# Reading a Nanobody Interface, Swap by Swap

An arginine on a helix sets the tone of this site: long, positively charged, and with a second arginine close by on the same surface. Around the pair lie a few acidic residues and a greasy patch with a glycine in it. The target is a STAS domain-containing protein from unclassified Neptuniibacter.

Target sequence: MIQTHLNQDNQELTISIGERFDYSIHKAFRDAYRDIKTPRTNIAINLSSTKFIDSSALGMLLIAKEHVENINGKVTLVRPSETALRILKLANFDQLFKVV

The binder is a nanobody, numbered here straight along its chain, not by an antibody scheme.

Starting binder sequence: QVQLQESGGGLVQAGGSLRLSCAASGRTSSIYAMGWFRQAPGKEREFVATIIWSDGSTYYTDSVKGRFTISRDNAKNTVYLQMNSLKPDDTAVYYCAADDMGGKYLEFDIAYDYWGQGTQVTVSS

Folding the sequences together gives this model.
Amino acid sequence: MIQTHLNQDNQELTISIGERFDYSIHKAFRDAYRDIKTPRTNIAINLSSTKFIDSSALGMLLIAKEHVENINGKVTLVRPSETALRILKLANFDQLFKVV
Amino acid sequence: QVQLQESGGGLVQAGGSLRLSCAASGRTSSIYAMGWFRQAPGKEREFVATIIWSDGSTYYTDSVKGRFTISRDNAKNTVYLQMNSLKPDDTAVYYCAADDMGGKYLEFDIAYDYWGQGTQVTVSS
């Protein structure tokens, strides 16, 4: 499942991903950020509960990055598990995203 | 919100032609691109063609180049897929898709938020 929280004080949207990050959450994930238009809004994608991540999810991250960069914001990947981090590093996503 | 309705599917003999239509309704002024995907039984959904609404640029998967042509009618918010020289391997459900956010990953289904219910194309040998 997906949960969202927008902190308007610092212009940061947090999108918390559940156990599976794959195409099954595609619409919910795009809906979480599609209406964010305020310049310099950042998105934090919380992966702390995520146990599975696949190639569809990697593509979804790239598309979200493209959207946020068009409004001069940044996307940060937060607390990926050891398994998720390995997949992200194999795809060189630690070169494309800030991972904390 | 955008709604998409496909039409024009059917049964055709190999070597024949069909023209698919997809009419968009709702918040159509936000559409950046519209395209077609297809799914044969037991296979993954695959990209067929897309057209960029602003400049008419078109993109095709290799297996349909020279046989299929995507076009648009902006006044009707409709895209068309002209399918010529059809082969049995073209048999699939064809889905119309629309993207209203813009971007460069339009050959992938994850770039599109709105989908039609599909129209069956069956090509007999």

The two arginines are target Arg30 and Arg34. In the starting model, nearly every contact comes from the binder's third loop, CDR3. Binder Asp99 forms a salt bridge with Arg30, Asp100 with Arg34, and Asp113 with both. Ile110 sits in the greasy patch around target Gly59, Met60 and Ile63, while Tyr105 packs on Leu62 and Ile63. From the framework, Arg45 hydrogen-bonds to Tyr23.

Structures and outcomes alike are computed: each result is a forecast of how binding shifts, not a laboratory measurement. Each mutant is compared with the parent sequence, the best design up to that point.

## D109L + Y114L

Asp109 grazes target Tyr23 and His26; Tyr114 hydrogen-bonds to Arg34. With D109L + Y114L, is binding to the target tightened or loosened?

Loosened, and by a lot, in the prediction. The parent sequence stays. The model finds no reliable placement for either leucine. One likely factor is that leucine cannot replace tyrosine's polar contact with Arg34, though the two swaps are not separated.

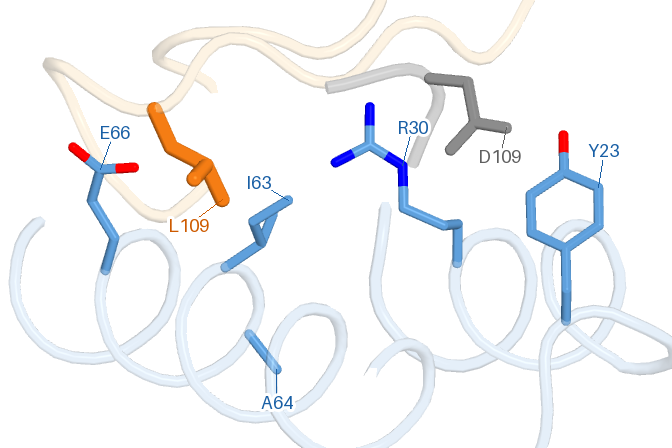
Close-up of D109L laid onto the parent's pose, old side chain gray, new one orange, and target Tyr23, Arg30, Ile63, Ala64 and Glu66 blue. Here and below, any dashes link polar atoms that lie close in one sampled model; a bond that most other predictions lack is treated as absent in the text.

## D100L + D109I

Asp100 holds Arg34 through a salt bridge, and Asp109 only brushes Tyr23 and His26. What is the likely effect of D100L + D109I?

Likely a loss in predicted binding, a clear one, so the parent sequence is kept. The new contacts cannot be read with confidence. Leucine has no charge to offer Arg34, which probably contributes.

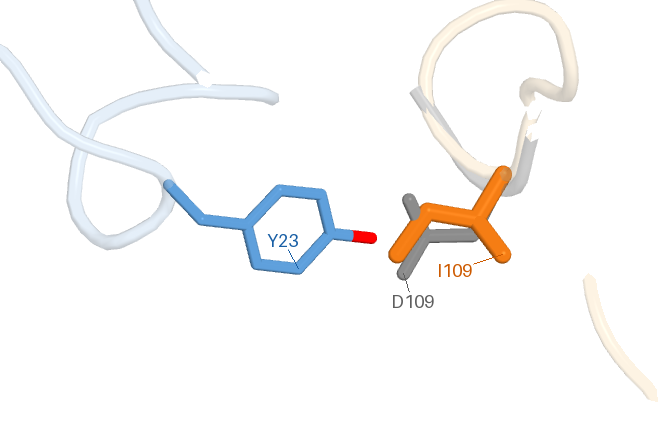
Close-up of D109I with target Tyr23.

## G103L + K104G

Gly103 lightly meets target Glu66, and Lys104 hydrogen-bonds to the same residue through its backbone. Consider G103L + K104G. Does the pair raise, lower, or preserve binding to the target?

It lowers predicted binding sharply, and the parent sequence stands. The mutant's pose is unclear. Glycine still has a backbone, so losing lysine's side chain does not by itself explain the result; leucine's added bulk at 103 may matter.

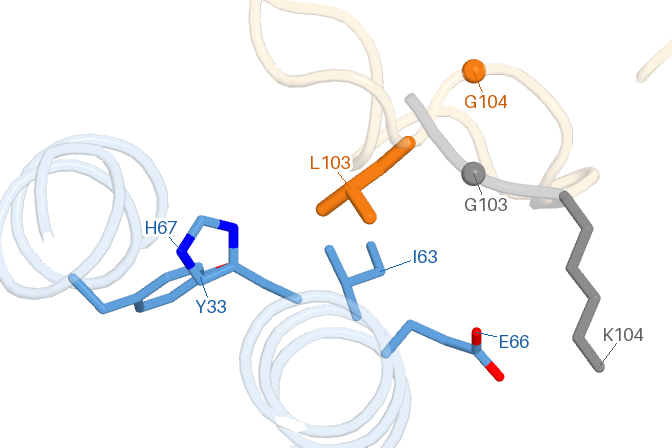
Close-up of G103L + K104G with target Tyr33, Ile63, Glu66 and His67.

## A111G + D113Q

Ala111 gives a backbone hydrogen bond to Arg30. Asp113 packs on Arg30 and forms salt bridges with both arginines. Is A111G + D113Q expected to increase the affinity of the binder for the target?

No; a large decrease is expected, and the parent sequence carries on. Neither new residue is placed dependably. Glutamine is polar but uncharged, so it cannot restore the salt bridges, a plausible part of the loss.

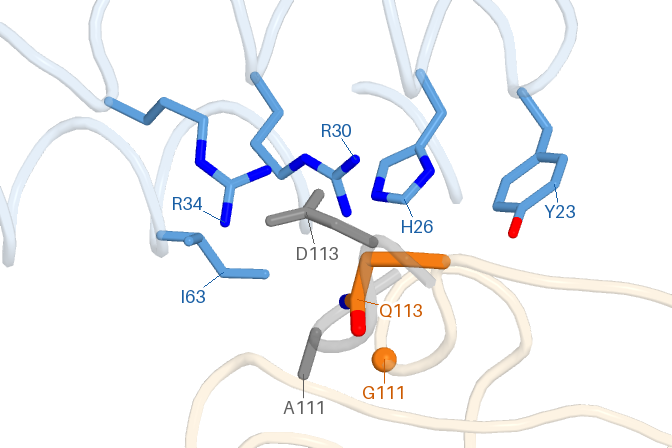
Close-up of A111G + D113Q with target Tyr23, His26, Arg30, Arg34 and Ile63.

## D99E + D113E

Asp99 pairs with Arg30, and Asp113 with Arg30 and Arg34. Both swaps keep the negative charge and lengthen the side chain. Does D99E + D113E render the binder less effective at binding the target?

Yes, far less effective, as predicted, so the parent sequence remains. The modelled contacts are too uncertain to list. Charge alone seems not to be enough here; the extra length may fit poorly at one position or both.

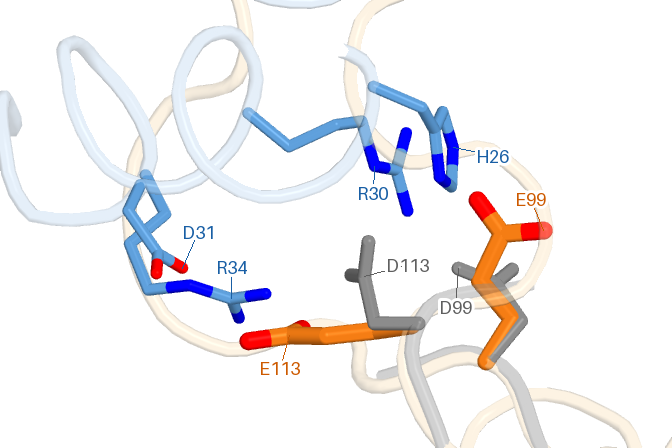
Close-up of D99E + D113E laid onto the parent's pose, with target His26, Arg30, Asp31 and Arg34.

## D99L + K104N

Asp99 makes its salt bridge with Arg30, and Lys104 its backbone hydrogen bond to Glu66. Claim: the D99L + K104N variant and the parent sequence bind the target about equally. True or false?

False; the variant is predicted to bind much worse, and it is set aside. No trustworthy pose emerges. Leucine cannot answer Arg30's charge, a likely contributor, but K104N may share the blame.

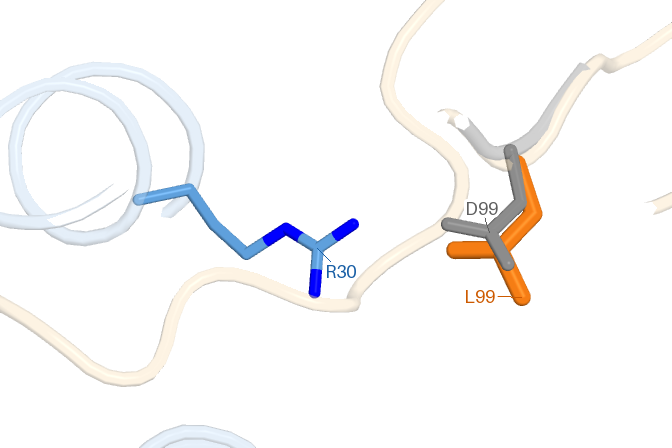
Close-up of D99L laid onto the parent's pose, with target Arg30.

## G103A + Y112F

Both residues sit at the margin: Gly103 skims Glu66, and Tyr112 skims His26. With G103A + Y112F, is binding to the target tightened or loosened?

Loosened heavily, according to the prediction, and the parent sequence holds. The swaps are small, one adding a methyl group and the other removing a hydroxyl. The faint original contacts do not explain so large a drop, and the mutant's own pose is unsettled.

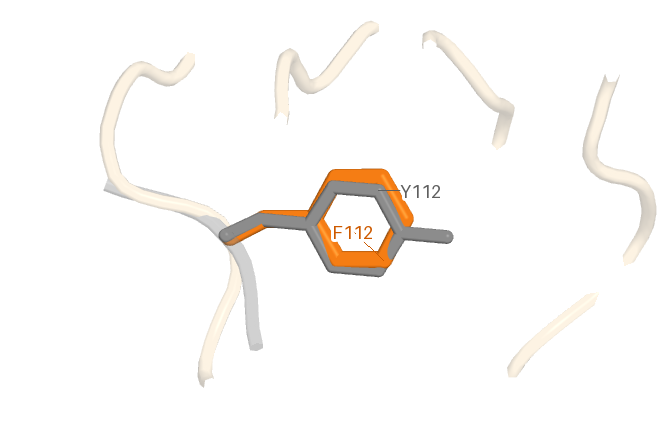
Close-up of Y112F laid onto the parent's pose, with no target residue near enough to be drawn.

## E107Y + F108L

Neither Glu107 nor Phe108 keeps a steady contact with the target. What is the likely effect of E107Y + F108L?

Likely a gain in predicted binding, a clear one, and this mutant becomes the parent sequence. Tyr107 still has no lasting contact, and Leu108 just reaches Gly59. That is too little to explain the gain, and nothing here shows which swap matters.

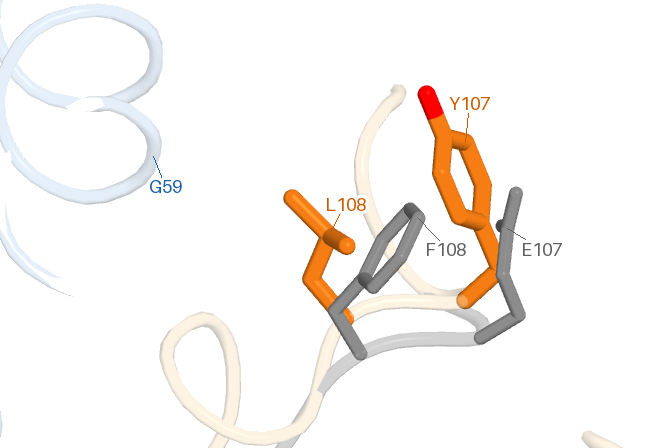
Close-up of E107Y + F108L with target Gly59.

## I110F

Ile110 packs on Tyr23, His26, Gly59, Met60 and Ile63, and its backbone hydrogen-bonds to His26. Consider I110F. Does it raise, lower, or preserve binding to the target?

It lowers predicted binding strongly, and the parent sequence is unchanged. The phenylalanine has no well-defined pose. It is greasy like isoleucine but larger, so the likeliest problem is size.

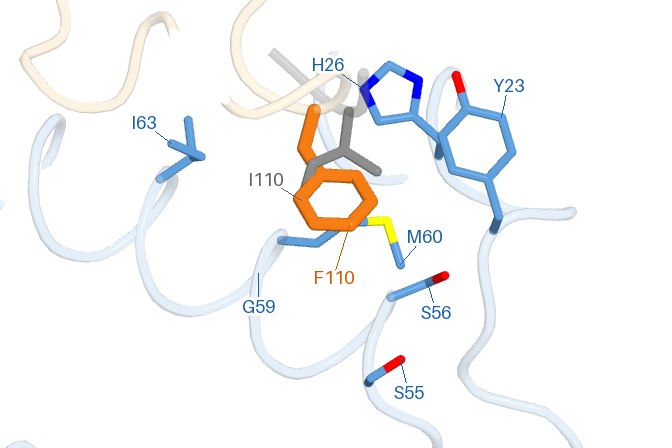
Close-up of I110F with target Tyr23, His26, Ser55, Ser56, Gly59, Met60 and Ile63.

## D100L + I110D

Asp100 bridges to Arg34, while Ile110 fills the greasy patch. Is D100L + I110D expected to increase the affinity of the binder for the target?

No; a steep decrease is expected, and the parent sequence stays in place. The model commits to no contacts. The pair removes a charge facing an arginine and puts one among greasy neighbors; either change could hurt.

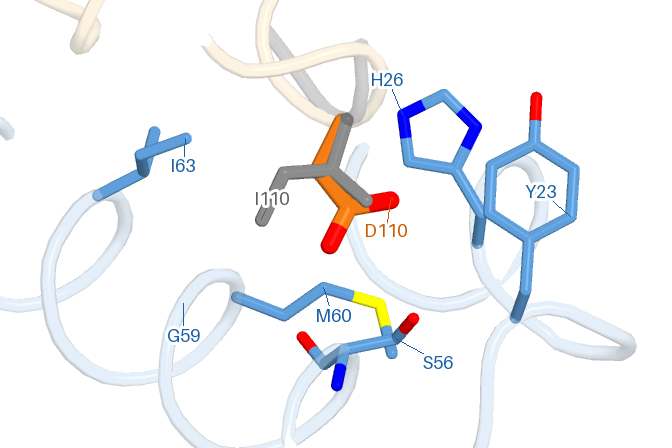
Close-up of I110D laid onto the parent's pose, with target Tyr23, His26, Ser56, Gly59, Met60 and Ile63.

## I110V

The same isoleucine now loses a single carbon. Does I110V render the binder less effective at binding the target?

No, it is predicted to be far more effective, and I110V joins the parent sequence. Val110 keeps all of isoleucine's contacts, including the backbone hydrogen bond to His26, and adds Ser56. Met101 loses its packing on Tyr33. A slightly smaller greasy side chain seems to suit this pocket better.

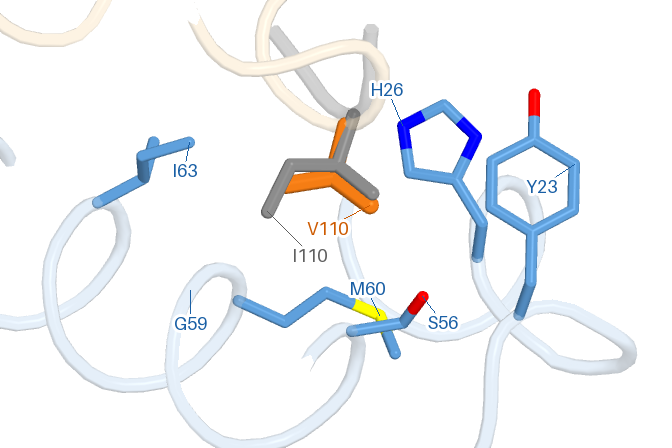
Close-up of I110V with target Tyr23, His26, Ser56, Gly59, Met60 and Ile63.

## G102D + D109S

Gly102 has no steady contact with the target, and Asp109 merely touches Tyr23. Claim: the G102D + D109S variant and the parent sequence bind the target about equally. True or false?

False; the variant is predicted to bind far worse, and the parent sequence is retained. Asp102 just reaches Asn70, and Ser109 touches nothing steadily. Met101 and Lys104 gain packing on Tyr33 and Glu66, but Arg45 loses its hydrogen bond to Tyr23. These mixed changes do not fully explain the size of the loss.

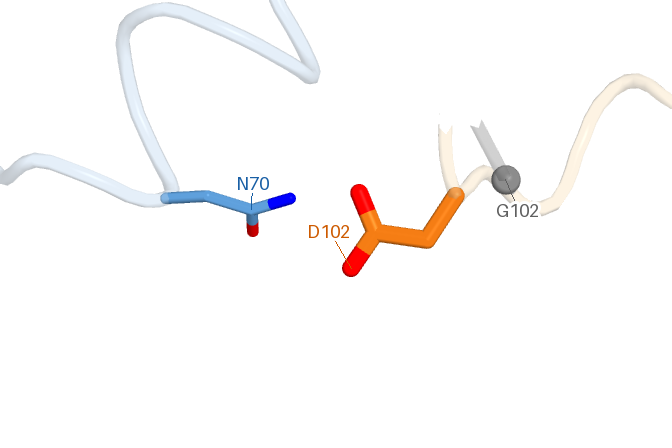
Close-up of G102D with target Asn70.

## V110H

Val110 packs on Tyr23, His26, Ser56, Gly59, Met60 and Ile63. With V110H, is binding to the target tightened or loosened?

Loosened greatly, the prediction says, so valine stays. Histidine's position cannot be modelled with assurance. It is both bulkier and more polar than valine, and either trait could count against it in this greasy spot.

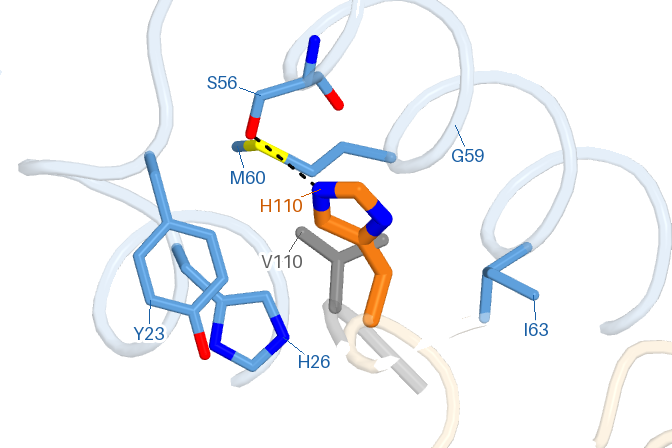
Close-up of V110H with target Tyr23, His26, Ser56, Gly59, Met60 and Ile63.

## D100E + D113Y

Asp100 bridges to Arg34; Asp113 packs on Arg30 and bridges to both arginines. What is the likely effect of D100E + D113Y?

Likely a gain in predicted binding, a clear one, and both swaps enter the parent sequence. Glu100 keeps the bridge to Arg34. Tyr113 gives up its charge but packs on Lys27, Arg30, Asp31 and Arg34, and hydrogen-bonds to Asp31. Met101 loses contact with Arg34. The broader reach of tyrosine may help, though the pair is not separated.

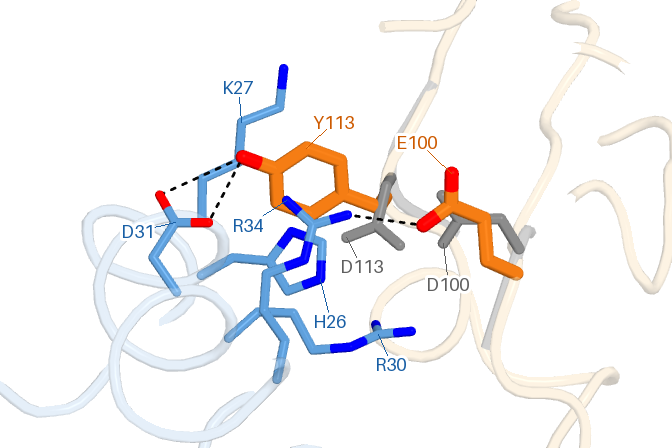
Close-up of D100E + D113Y with target His26, Lys27, Arg30, Asp31 and Arg34.

## D99T + Y105W

Asp99 bridges to Arg30, and Tyr105 packs on Leu62, Ile63 and Glu66. Consider D99T + Y105W. Does the pair raise, lower, or preserve binding to the target?

It lowers predicted binding clearly, and the parent sequence is kept. Thr99 finds no steady partner, whereas Trp105 keeps tyrosine's contacts. Arg45 loses Tyr23, Val110 loses Ile63, and Tyr113 trades its hydrogen bond to Asp31 for packing on His26. The missing charge at 99 is a reasonable suspect.

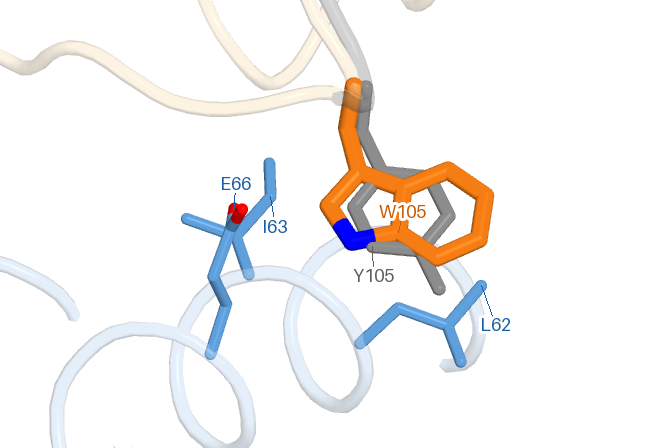
Close-up of Y105W with target Leu62, Ile63 and Glu66.

## V110F + Y113D

Val110 fills the greasy patch, and Tyr113 lies across Lys27, Arg30, Asp31 and Arg34. Is V110F + Y113D expected to increase the affinity of the binder for the target?

No; a marked decrease is expected, and the parent sequence survives. No firm pose is available. Phenylalanine at 110 is again large for its place, which fits the I110F result, but Y113D may add to the loss.

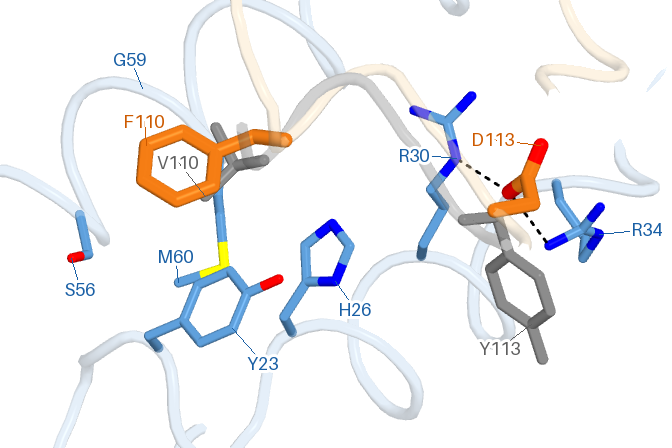
Close-up of V110F + Y113D with target Tyr23, His26, Arg30, Arg34, Ser56, Gly59 and Met60.

## Y114F

Tyr114 hydrogen-bonds to Arg34. Does Y114F render the binder less effective at binding the target?

No; it is predicted to be about equally effective, and the parent sequence is left as it is. Phe114 loses the hydrogen bond and only skims Arg34. Glu100 and Tyr113 also engage that arginine, which may be why the hydroxyl is dispensable.

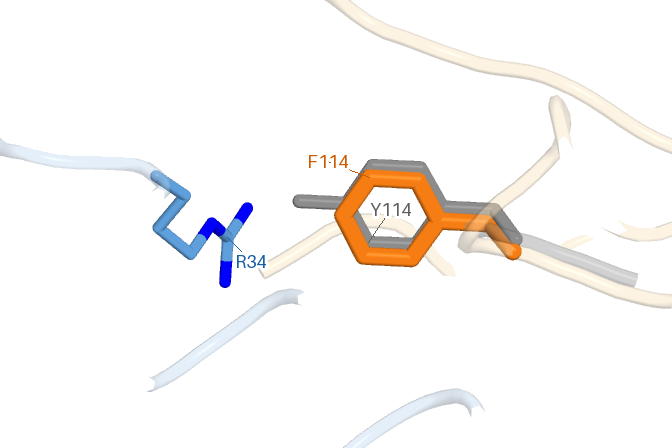
Close-up of Y114F with target Arg34.

## G102L + A111L

Gly102 lightly touches Glu66, and Ala111 lightly touches Arg30 and Ile63. Claim: the G102L + A111L variant and the parent sequence bind the target about equally. True or false?

False; the variant is predicted to bind worse, plainly so, and is dropped. Yet Leu111 packs on Ile63 and makes a backbone hydrogen bond to Arg30, while Leu102 brushes Glu66 and Asn70. The contacts look richer, so they do not explain the loss.

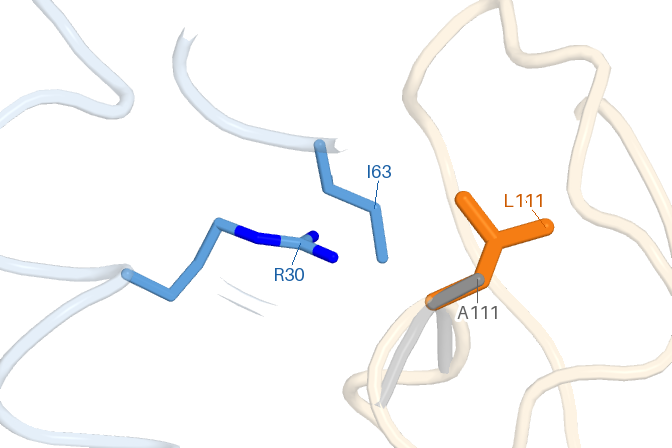
Close-up of A111L with target Arg30 and Ile63.

## Y105W

Tyr105 packs on Leu62, Ile63 and Glu66. With Y105W alone, is binding to the target tightened or loosened?

Seemingly neither, in the prediction, and tyrosine stays. Trp105 keeps Leu62 and Ile63 but loses Glu66. Both side chains are large and aromatic, which probably explains the tie. It also makes D99T the likelier source of the loss seen with D99T + Y105W.

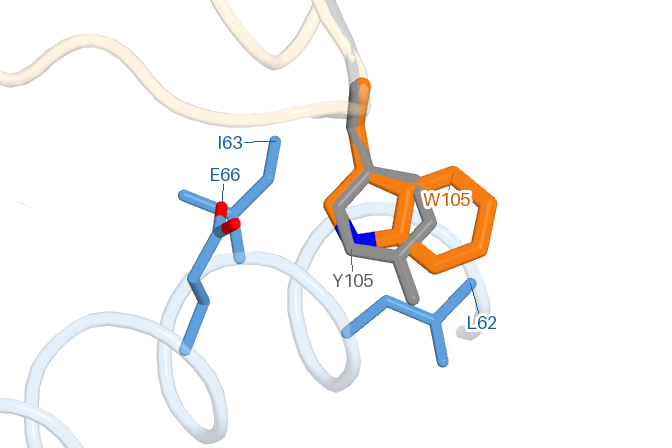
Close-up of Y105W with target Leu62, Ile63 and Glu66.

## The design that comes out ahead

The best design overall is the start plus D100E + E107Y + F108L + I110V + D113Y. It is predicted to bind far better than the start, with a confidently modelled interface.

Final binder sequence: QVQLQESGGGLVQAGGSLRLSCAASGRTSSIYAMGWFRQAPGKEREFVATIIWSDGSTYYTDSVKGRFTISRDNAKNTVYLQMNSLKPDDTAVYYCAADEMGGKYLYLDVAYYYWGQGTQVTVSS

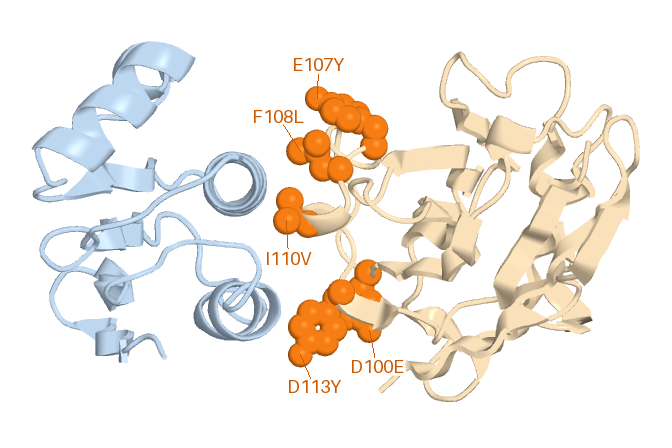
The whole final complex, target pale blue and binder pale orange, with side chains that differ from the start as orange spheres.

## What this target wants from a binder

The predictions favor a compact greasy side chain at binder position 110, against Tyr23, His26, Ser56, Gly59, Met60 and Ile63. Valine beats isoleucine there. Phenylalanine and histidine each fail alone, and aspartate fails alongside D100L.

The arginines call for acids at 99 and 100. Aspartate is the safe choice at 99: leucine, threonine and glutamate all appear in losing pairs. At 100, aspartate and glutamate both hold Arg34, while leucine sits in two losing pairs. At 113, tyrosine does well together with Glu100, reaching Lys27 and Asp31 as well as the arginines; glutamine and glutamate lose there, though always with a partner swap.

An aromatic belongs at 105, over Leu62 and Ile63, where tyrosine and tryptophan are predicted to be equals. Position 114 accepts tyrosine or phenylalanine; leucine loses there alongside D109L.

The predictions also favor leaving 102, 103, 104, 109, 111 and 112 alone. Every swap tried there loses, but always in a pair, so the blame is shared. Tyr107 and Leu108 help as a pair, for reasons the contacts do not show. Arg45 and Met101 contribute contacts but are never varied, so their best side chains remain an open question.